The target is the DUF317 domain-containing protein from Actinomadura bangladeshensis, possibly a single domain of it.

Target sequence: MQADRTWVVPQGDPAAVMDAVLRTLAALNWKDVTRQGWTVHARTGSRLAFRLWGAYLAPGRRRFPVRTTVSVASSPSGPAVTMSVAGDEGWYAVRLPIVDRLLAEAATTLHTALENATIHTANDTGY

Starting antibody Fv, numbered sequentially along each chain: VH: DVQLQESGPGLVKPSQSLSLTCTVTGYSITRGGYWNWIRQFPGNELEWMGYIYSDGDTDYNPSLKSRISITRDTSKNQFFLQLNPVTTEDTATYYCARITSRPRGGNYWGQGTLVTVSA VL: DIKMTQSPSLMSASPGEKVTMTCSASSSVSSVYWYQQKPRSSPKPWIYLTSKLASGVPARFSGSGSGTSYSLTISSMEAEDAATYYCQQRSLNSYTFGAGTKLEIK

Backbone model:
């Protein structure tokens, strides 16, 4: 299952936006972060912990495996960021409403963090 | 503070390879940012050549992509430009630079080194 | 590739005059960056993100524009402002500069 989000950073710089994406993934403790040009892949959670504890137990829910792909593209209105989030449980066959909710929550959490960080690249706050 | 310094031969023959080194002091090239090569032709036109990002990912000007390579040695805190083969149209002042989008800092340029391509 | 065209290529202004120079893009861009360069020096960042002044840039400088049309303005020319100004766009894989506007003092 997959949840997608797209937004534009008005007057943003693509390089600054990608830097904000990478920093946000690090701040949220995403792992296996790889960059290929203007696309970033990352993972979080644990397939082992999720298989051990399941979706109905807190240790499993805290460890729900998710993968993300974040891409930055040019557009006339500013850099466009596309975020895709999918379950990373491998061949976990049963689709349950709680798994769909866990995916939606992960997607919302990541989207909110990424949108805030990327939009702030157009602010004159310095670092 | 952060300083960037270009070095390499000032004279290169046509059809050979141009190799330049940027030595960075006061900031690790793996810590953050985009580490760029930019050149300025005798008519003062500026051309972005490419960068290496702090994680090692590279991107090149499409007009140079068949001839350019940017690499680094993180143990020496250096990054390199290779352009092969060169012609007399590659005669320019070459700058290395850390370029950011932030108005309050982190943008540093070397002083530039003139490279003449002549037989 | 997005071509950046600066106009004029050369201009002069007396102390106290308002100076405006332009930068046109061949297709729409999200923002433009300006650099100041004096002889025997590397380019210095001057204006970021169309309108944000770099650190140390005097308040008499301003930038504006959108789409394909951008400008740099000096509200009151001073002798130290004589330099060449370059605009730049930054899209993915395409960082292109204008040919520059040389500003001289009368």
């Amino acid at each position: 299952m997959q949840a997608d989000r797209t937004w534009v950073v008005p007057q943003g710089d693509p390089a600054a936006v990608m830097d904000a994406v990478l920093r946000t993934l690090a701040a949220l403790n995403w792992k296996d972060v790889t960059r290929q040009g203007w696309t970033v892949h990352a993972r979080t959670g644990s397939r082992l912990a999720f298989r051990l504890w399941g979706a109905y137990l807190a240790p499993g829910r805290r460890r729900f495996p998710v993968r993300t792909t974040v891409s930055v593209a040019s557009s006339p209105s500013g850099p466009a960021v596309t975020m895709s989030v999918a379950g990373d449980e491998g061949w976990y066959a049963v689709r349950l409403p709680i798994v769909d909710r866990l995916l939606a929550e992960a997607a919302t959490t990541l989207h909110t963090a990424l949108e805030n960080a990327t939009i702030h690249t157009a602010n004159d706050t310095g670092y | 503070d952060v300083q960037l310094q270009e070095s390499g031969p000032g004279l290169v023959k046509p059809s050979q390879s141009l190799s330049l080194t940027c030595t960075v002091t006061g900031y690790s090239i793996t810590r953050g940012g985009y580490w760029n090569w930019i050149r300025q032709f005798p008519g003062n036109e500026l051309e972005w050549m490419g960068y290496i990002y702090s994680d090692g990912d590279t991107d090149y000007n499409p007009s140079l992509k068949s001839r350019i390579s940017i690499t680094r040695d993180t143990s020496k805190n250096q990054f390199f430009l290779q352009l092969n083969p060169v012609t007399t149209e590659d005669t320019a002042t070459y700058y290395c630079a850390r370029i950011t989008s932030r108005p309050r800092g982190g943008n540093y340029w070397g002083q530039g080194t003139l490279v003449t391509v002549s037989a | 590739d997005i071509k950046m065209t600066q106009s004029p290529s050369l201009m002069s202004a007396s102390p106290g005059e308002k100076v405006t120079m332009t930068c046109s893009a061949s297709s729409s861009v999200s923002s433009v960056y300006w650099y100041q360069q004096k002889p025997r020096s590397s380019p210095k960042p001057w204006i970021y993100l169309t309108s944000k002044l770099a650190s140390g840039v005097p308040a008499r400088f301003s930038g504006s524009g959108s789409g394909t049309s951008y400008s740099l303005t000096i509200s009151s020319m001073e002798a130290e402002d004589a330099a060449t100004y370059y605009c730049q766009q930054r899209s993915l894989n395409s960082y292109t500069f204008g040919a520059g506007t040389k500003l001289e003092i009368k």

All structures and binding effects here are computed, and none has been measured in an experiment.

The first variant combines VH Y53Q, in CDR-H2, with VL S31Q, in CDR-L1, and it ranks worse than the starting design. Neither antibody settles into a reliable position on the target, so there are no contacts to explain the drop, and it cannot be assigned to either glutamine. The starting design remains the reference, the best design so far, on which each new variant is built and against which it is judged.

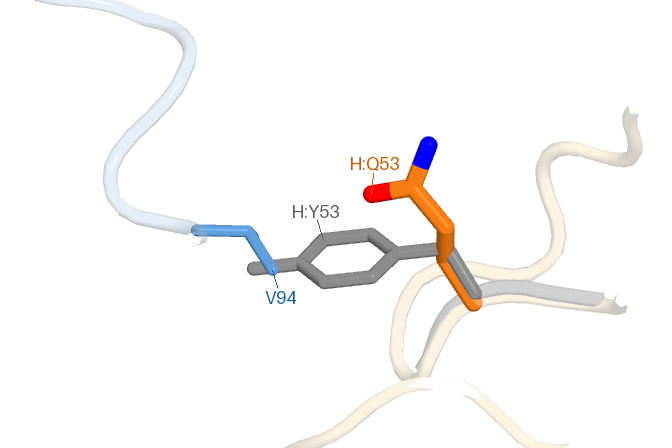
VH Y53Q near target V94, with the old binder laid onto the new pose; the old side chain is gray, the new one orange and target residues blue. Dashes in these pictures mark polar contacts in a single prediction; the text follows the consensus of the predictions, so the two can differ.

With VH Y34W in CDR-H1, predicted affinity is lower. Tryptophan keeps an aromatic side chain but adds bulk and gives up the tyrosine hydroxyl. The placement is uncertain both before and after the edit, so we cannot tell which difference matters. Y34 stays.

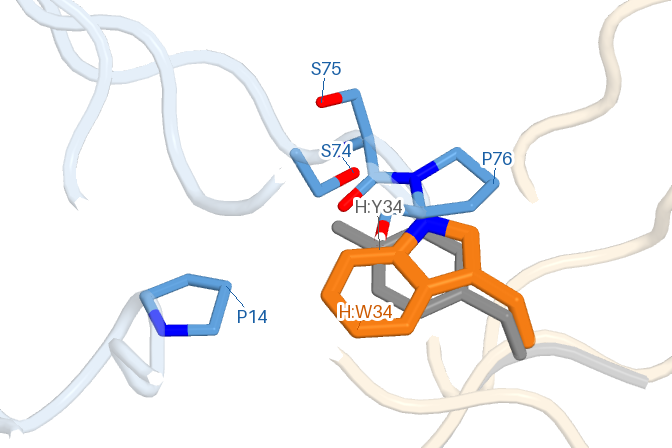
VH Y34W with target P14, S74, S75 and P76, the old binder laid onto the new pose.

VH S101R in CDR-H3, together with VL N93R in CDR-L3, is disfavored by the calculation. Both edits replace a small polar residue with a long, positively charged one. The complex is still poorly defined, leaving no dependable contacts to interpret, and the pair is dropped.

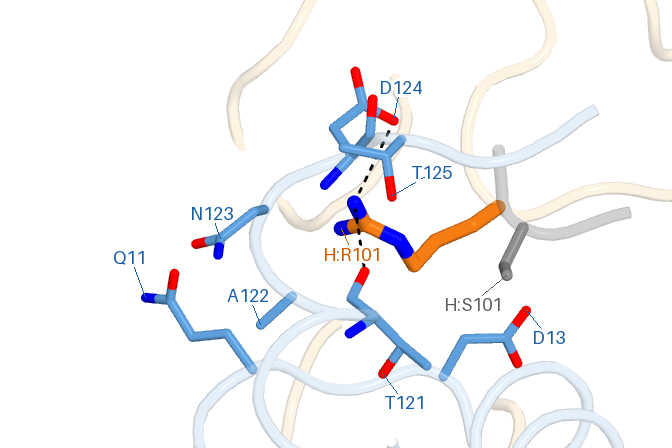
VH S101R with target Q11, D13 and the stretch from T121 to T125.

For VH D57H in CDR-H2, computed binding goes up. The antibody now takes a well-defined position, with H57 resting against target R35, on a strand, and G37, in a loop. A flat histidine ring can lie along an arginine side chain and approach a glycine closely, which may be why it suits this patch. Since the aspartate had no reliable placement, a direct comparison of contacts is not possible. This variant becomes the reference.

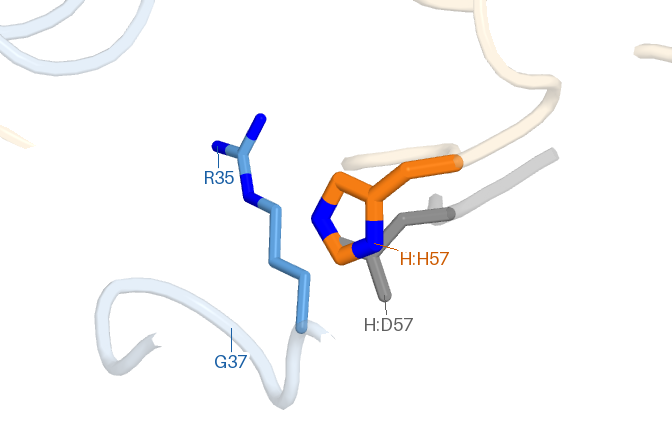
VH D57H with target R35 and G37.

Nearby in the same loop, VH D55M ranks far worse. D55 only grazes target L22 in the reference, yet with methionine the complex loses its defined arrangement altogether. So faint a contact does not explain so large an effect. The aspartate's charge or its influence on the loop may matter, and it is retained.

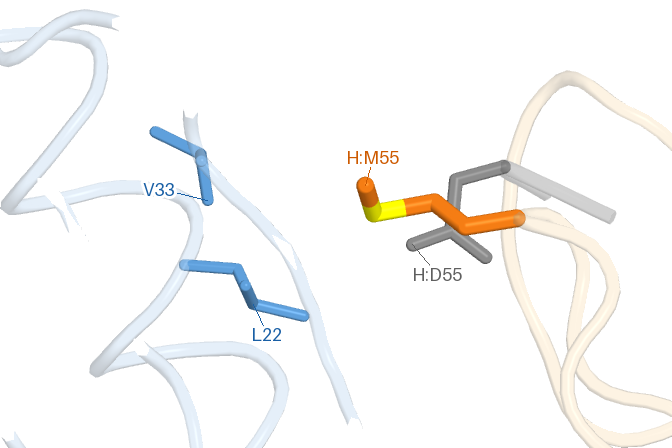
VH D55M with target L22 and V33.

VH G32A in CDR-H1 leaves predicted affinity essentially unchanged. The glycine just brushes R23, on a target helix, whereas the alanine packs against it and forms a hydrogen bond to it through the backbone. New contacts in a model do not always amount to a gain, and the reference keeps G32.

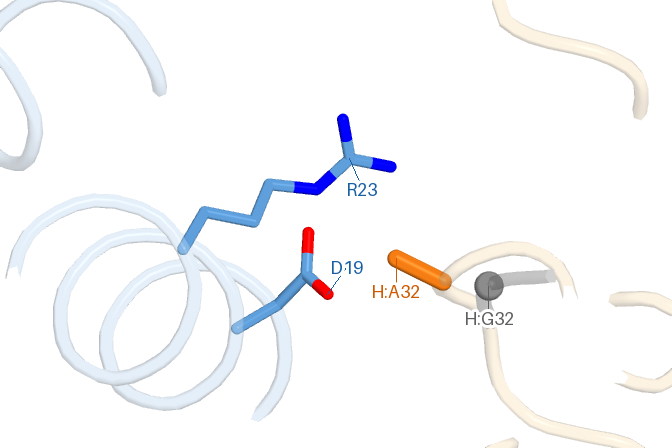
VH G32A with target D19 and R23.

The predicted effect of VL Y95R, in CDR-L3, is positive. The tyrosine makes only glancing contact with target D13 and A15, while the arginine forms a salt bridge with D13, in the loop just before the helix. Giving this acidic residue an oppositely charged partner is a likely source of the gain. R95 joins H57 in the reference.

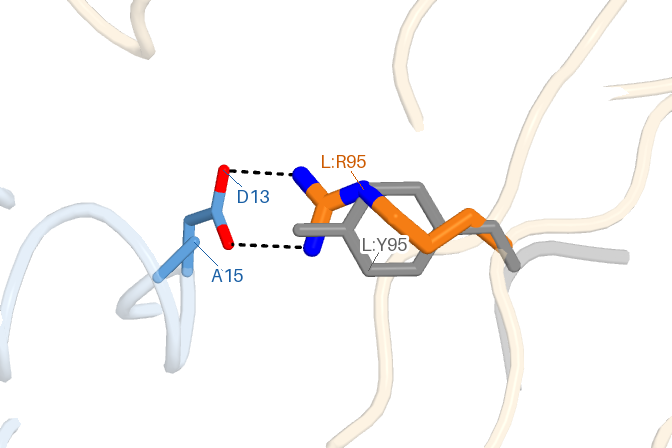
VL Y95R with target D13 and A15.

VH G32F is favored by the calculation. Where glycine hardly reaches target R23, phenylalanine packs against both L22 and R23 and makes a backbone hydrogen bond to R23. Elsewhere, VH S101 gains a hydrogen bond to target D13. Alanine made the same kinds of contact with R23 without benefit, so the advantage probably comes from the large ring, which extends to the nonpolar L22. F32 is carried forward.

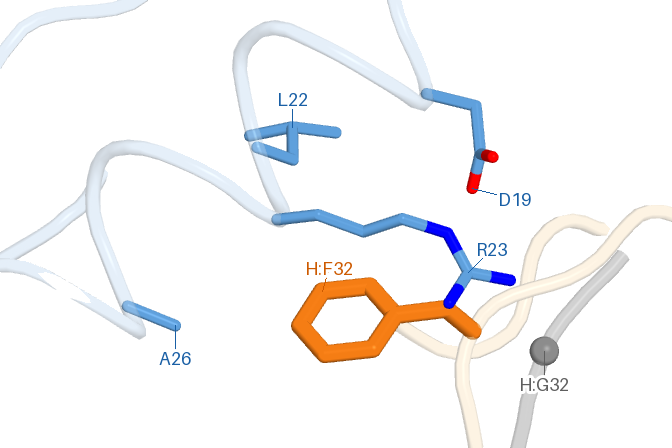
VH G32F with target D19, L22, R23 and A26.

When VH P103N in CDR-H3 is paired with VL S30M in CDR-L1, computed binding goes down sharply. In the reference, P103 lies against target D124, and S30 packs against Q11 and hydrogen-bonds to the backbone of G12. The variant cannot be placed reliably. Removing proline may loosen CDR-H3, and methionine lacks serine's hydroxyl, but either edit or both could be responsible. Neither is kept.

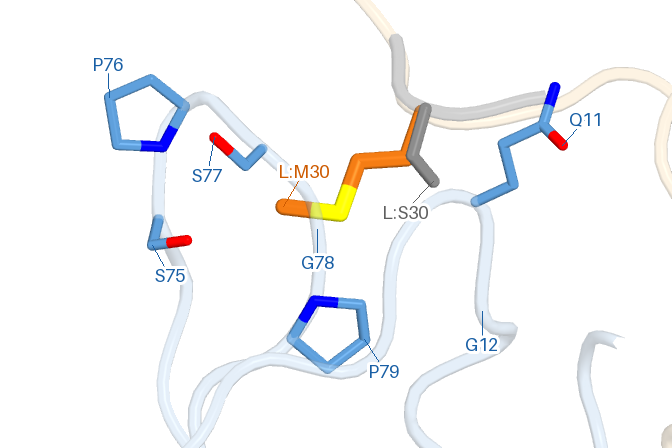
VL S30M with target Q11, G12 and S75 to P79, the variant laid onto the earlier design's pose.

Predicted affinity is much lower with VH F32E. The glutamate forms a salt bridge with target R23, but it also presses against the like-charged D19, and the packing on L22 and the backbone hydrogen bond are gone. VH S101 loses its bond to D13 as well. VH R102 gains contact with target Y127 and VH R98 is no longer close to the like-charged R23, evidently without making up the difference. Repulsion and lost nonpolar packing seem to outweigh the new ion pair, so F32 stays.

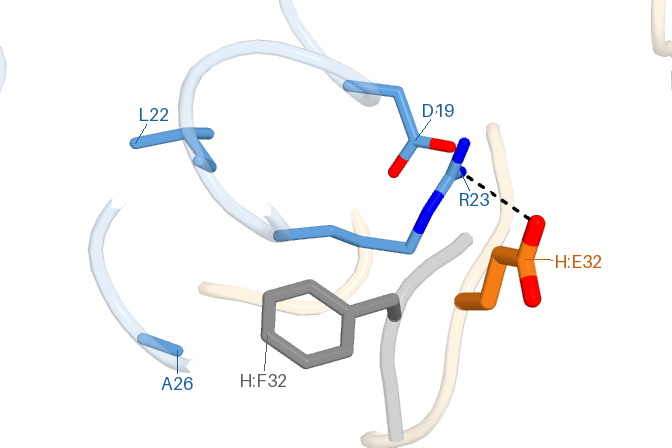
VH F32E with target D19, L22, R23 and A26.

VL Y33R in CDR-L1 ranks about level with the reference. The tyrosine only skims target Q11 and D13. The arginine forms a salt bridge with D13, but VL R95 loses its own bridge to that residue. One partner appears simply to replace another, and the edit is not adopted.

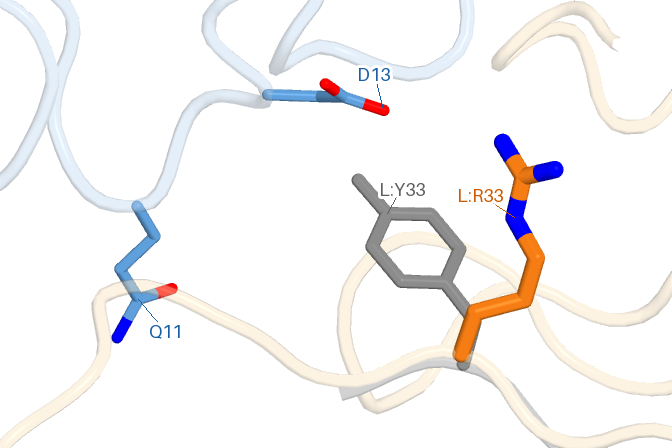
VL Y33R with target Q11 and D13.

With VH H57Y, the predicted effect is neutral. Tyrosine sits against target R35 and G37 just as histidine does, which suggests that a flat ring matters more here than the particular polar groups it carries. The reference keeps H57.

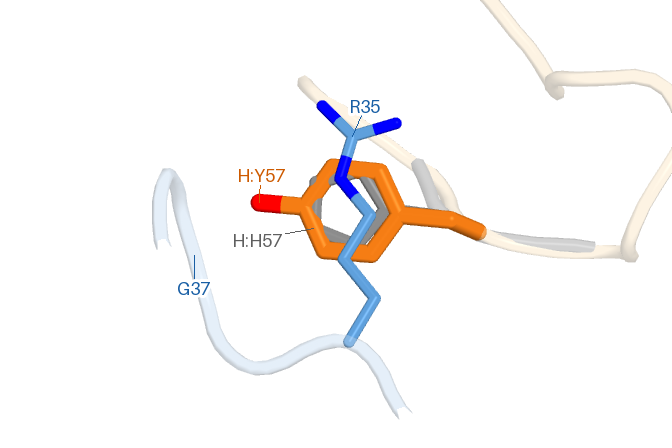
VH H57Y with target R35 and G37.

Computed binding holds roughly steady for VH G33E in CDR-H1. The glycine has only a marginal contact with target D19, and the glutamate makes a salt bridge with R23. VH R98 no longer sits close to R23, but VH S101 loses its hydrogen bond to D13, so gains and losses may cancel. Unlike the glutamate at VH 32, this one leaves the phenylalanine in place and shows no close approach to D19, which could explain why it is tolerated. G33 is retained.

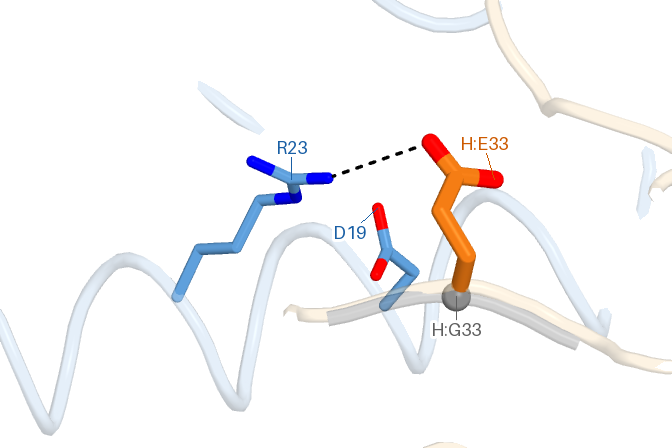
VH G33E with target D19 and R23.

The combination of VH S54G in CDR-H2 and VL S31T in CDR-L1 ranks better. VH 54 has no consistent target contact as either residue. VL S31 packs against target Q11 and hydrogen-bonds to its backbone, whereas T31 packs against D13. Other contacts shift too: VH D55 gains a salt bridge with R35, and VL Y33 now packs against D13 and hydrogen-bonds to it. In exchange, VH F32 loses its backbone bond to R23, and both VH S101 and VL R95 lose their bonds to D13. Glycine may let CDR-H2 adjust, and threonine's methyl group may improve packing, but their contributions cannot be separated. Both enter the reference.

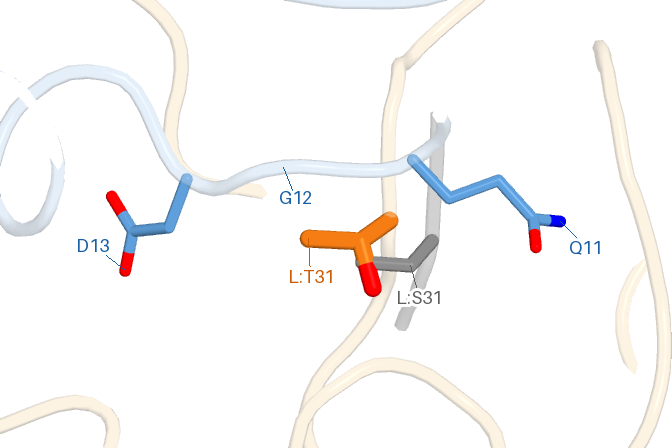
VL S31T with target Q11, G12 and D13.

The reversion VH F32G lowers predicted affinity. Packing against target L22 and R23 gives way to faint contact with D19 and R23, and VH D55 loses its salt bridge with R35. F32 already lacks its backbone hydrogen bond in this reference, which supports the idea that the ring itself is what helps. The phenylalanine stays.

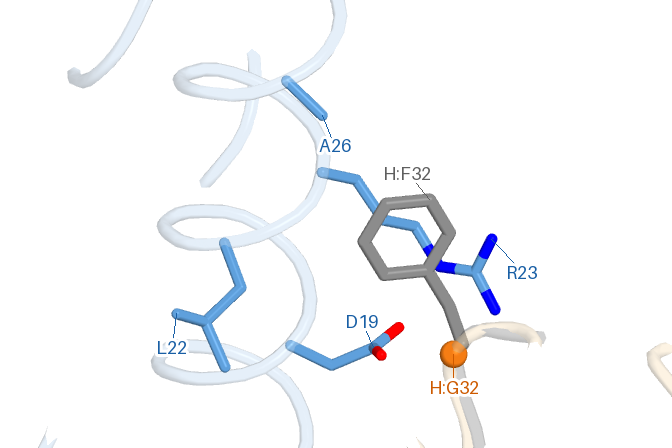
VH F32G with target D19, L22, R23 and A26.

The best design overall carries VH G32F, S54G and D57H with VL S31T and Y95R. It ranks far better than the starting design, and its interface is predicted with confidence.

Final sequence: VH: DVQLQESGPGLVKPSQSLSLTCTVTGYSITRFGYWNWIRQFPGNELEWMGYIYGDGHTDYNPSLKSRISITRDTSKNQFFLQLNPVTTEDTATYYCARITSRPRGGNYWGQGTLVTVSA VL: DIKMTQSPSLMSASPGEKVTMTCSASSSVSTVYWYQQKPRSSPKPWIYLTSKLASGVPARFSGSGSGTSYSLTISSMEAEDAATYYCQQRSLNSRTFGAGTKLEIK

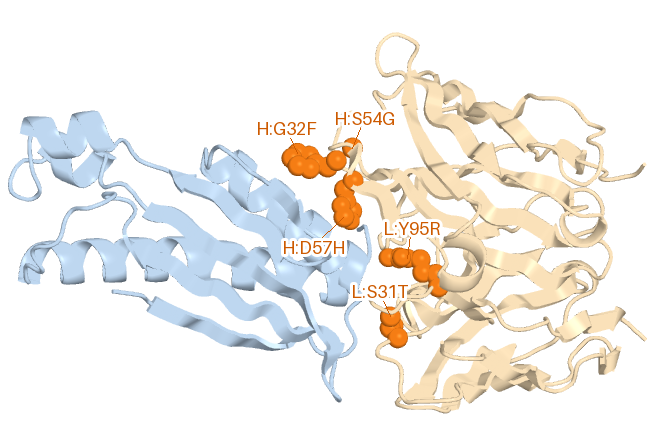
The whole final complex, with the target pale blue, the binder pale orange and side chains that differ from the start as orange spheres.

Along the target's helix, the predictions favor a large nonpolar ring at VH 32, against L22 and R23, with polar partners for D19. In the final model, VH Y53 hydrogen-bonds to D19 and packs against L22, VH R102 forms a salt bridge with D19, and VH Y34 hydrogen-bonds to the backbone of A15. VH R98 and R102 both lie near the like-charged R23, so charge matching here is imperfect. At target R35 and G37, the calculation favors histidine or tyrosine at VH 57, with an aspartate at VH 55 to pair with R35.

Around target D13, the modelled interface relies on positive charge and hydrogen-bond donors. VL R90 makes the final salt bridge, Y33 adds a hydrogen bond and T31 packs alongside, while the small, polar S30 meets Q11 and G12. VL R95 was favored when introduced, although its bridge does not persist. VL L92 adds packing against target P14, W38 and A73, and VH P103 and R104 with VL L49 and K52 hold the target's C-terminal stretch. Apart from P103, changed only in a pair, these supporting residues are untested.

The predictions argue against glutamate or a return to glycine at VH 32, methionine at VH 55, and the pairing of VH P103N with VL S30M. Tryptophan at VH 34 and the double glutamine and double arginine edits are also disfavored, though only in a poorly defined complex. An added salt bridge brings no predicted gain when it displaces another, and a charge placed beside the helix has to suit both D19 and R23.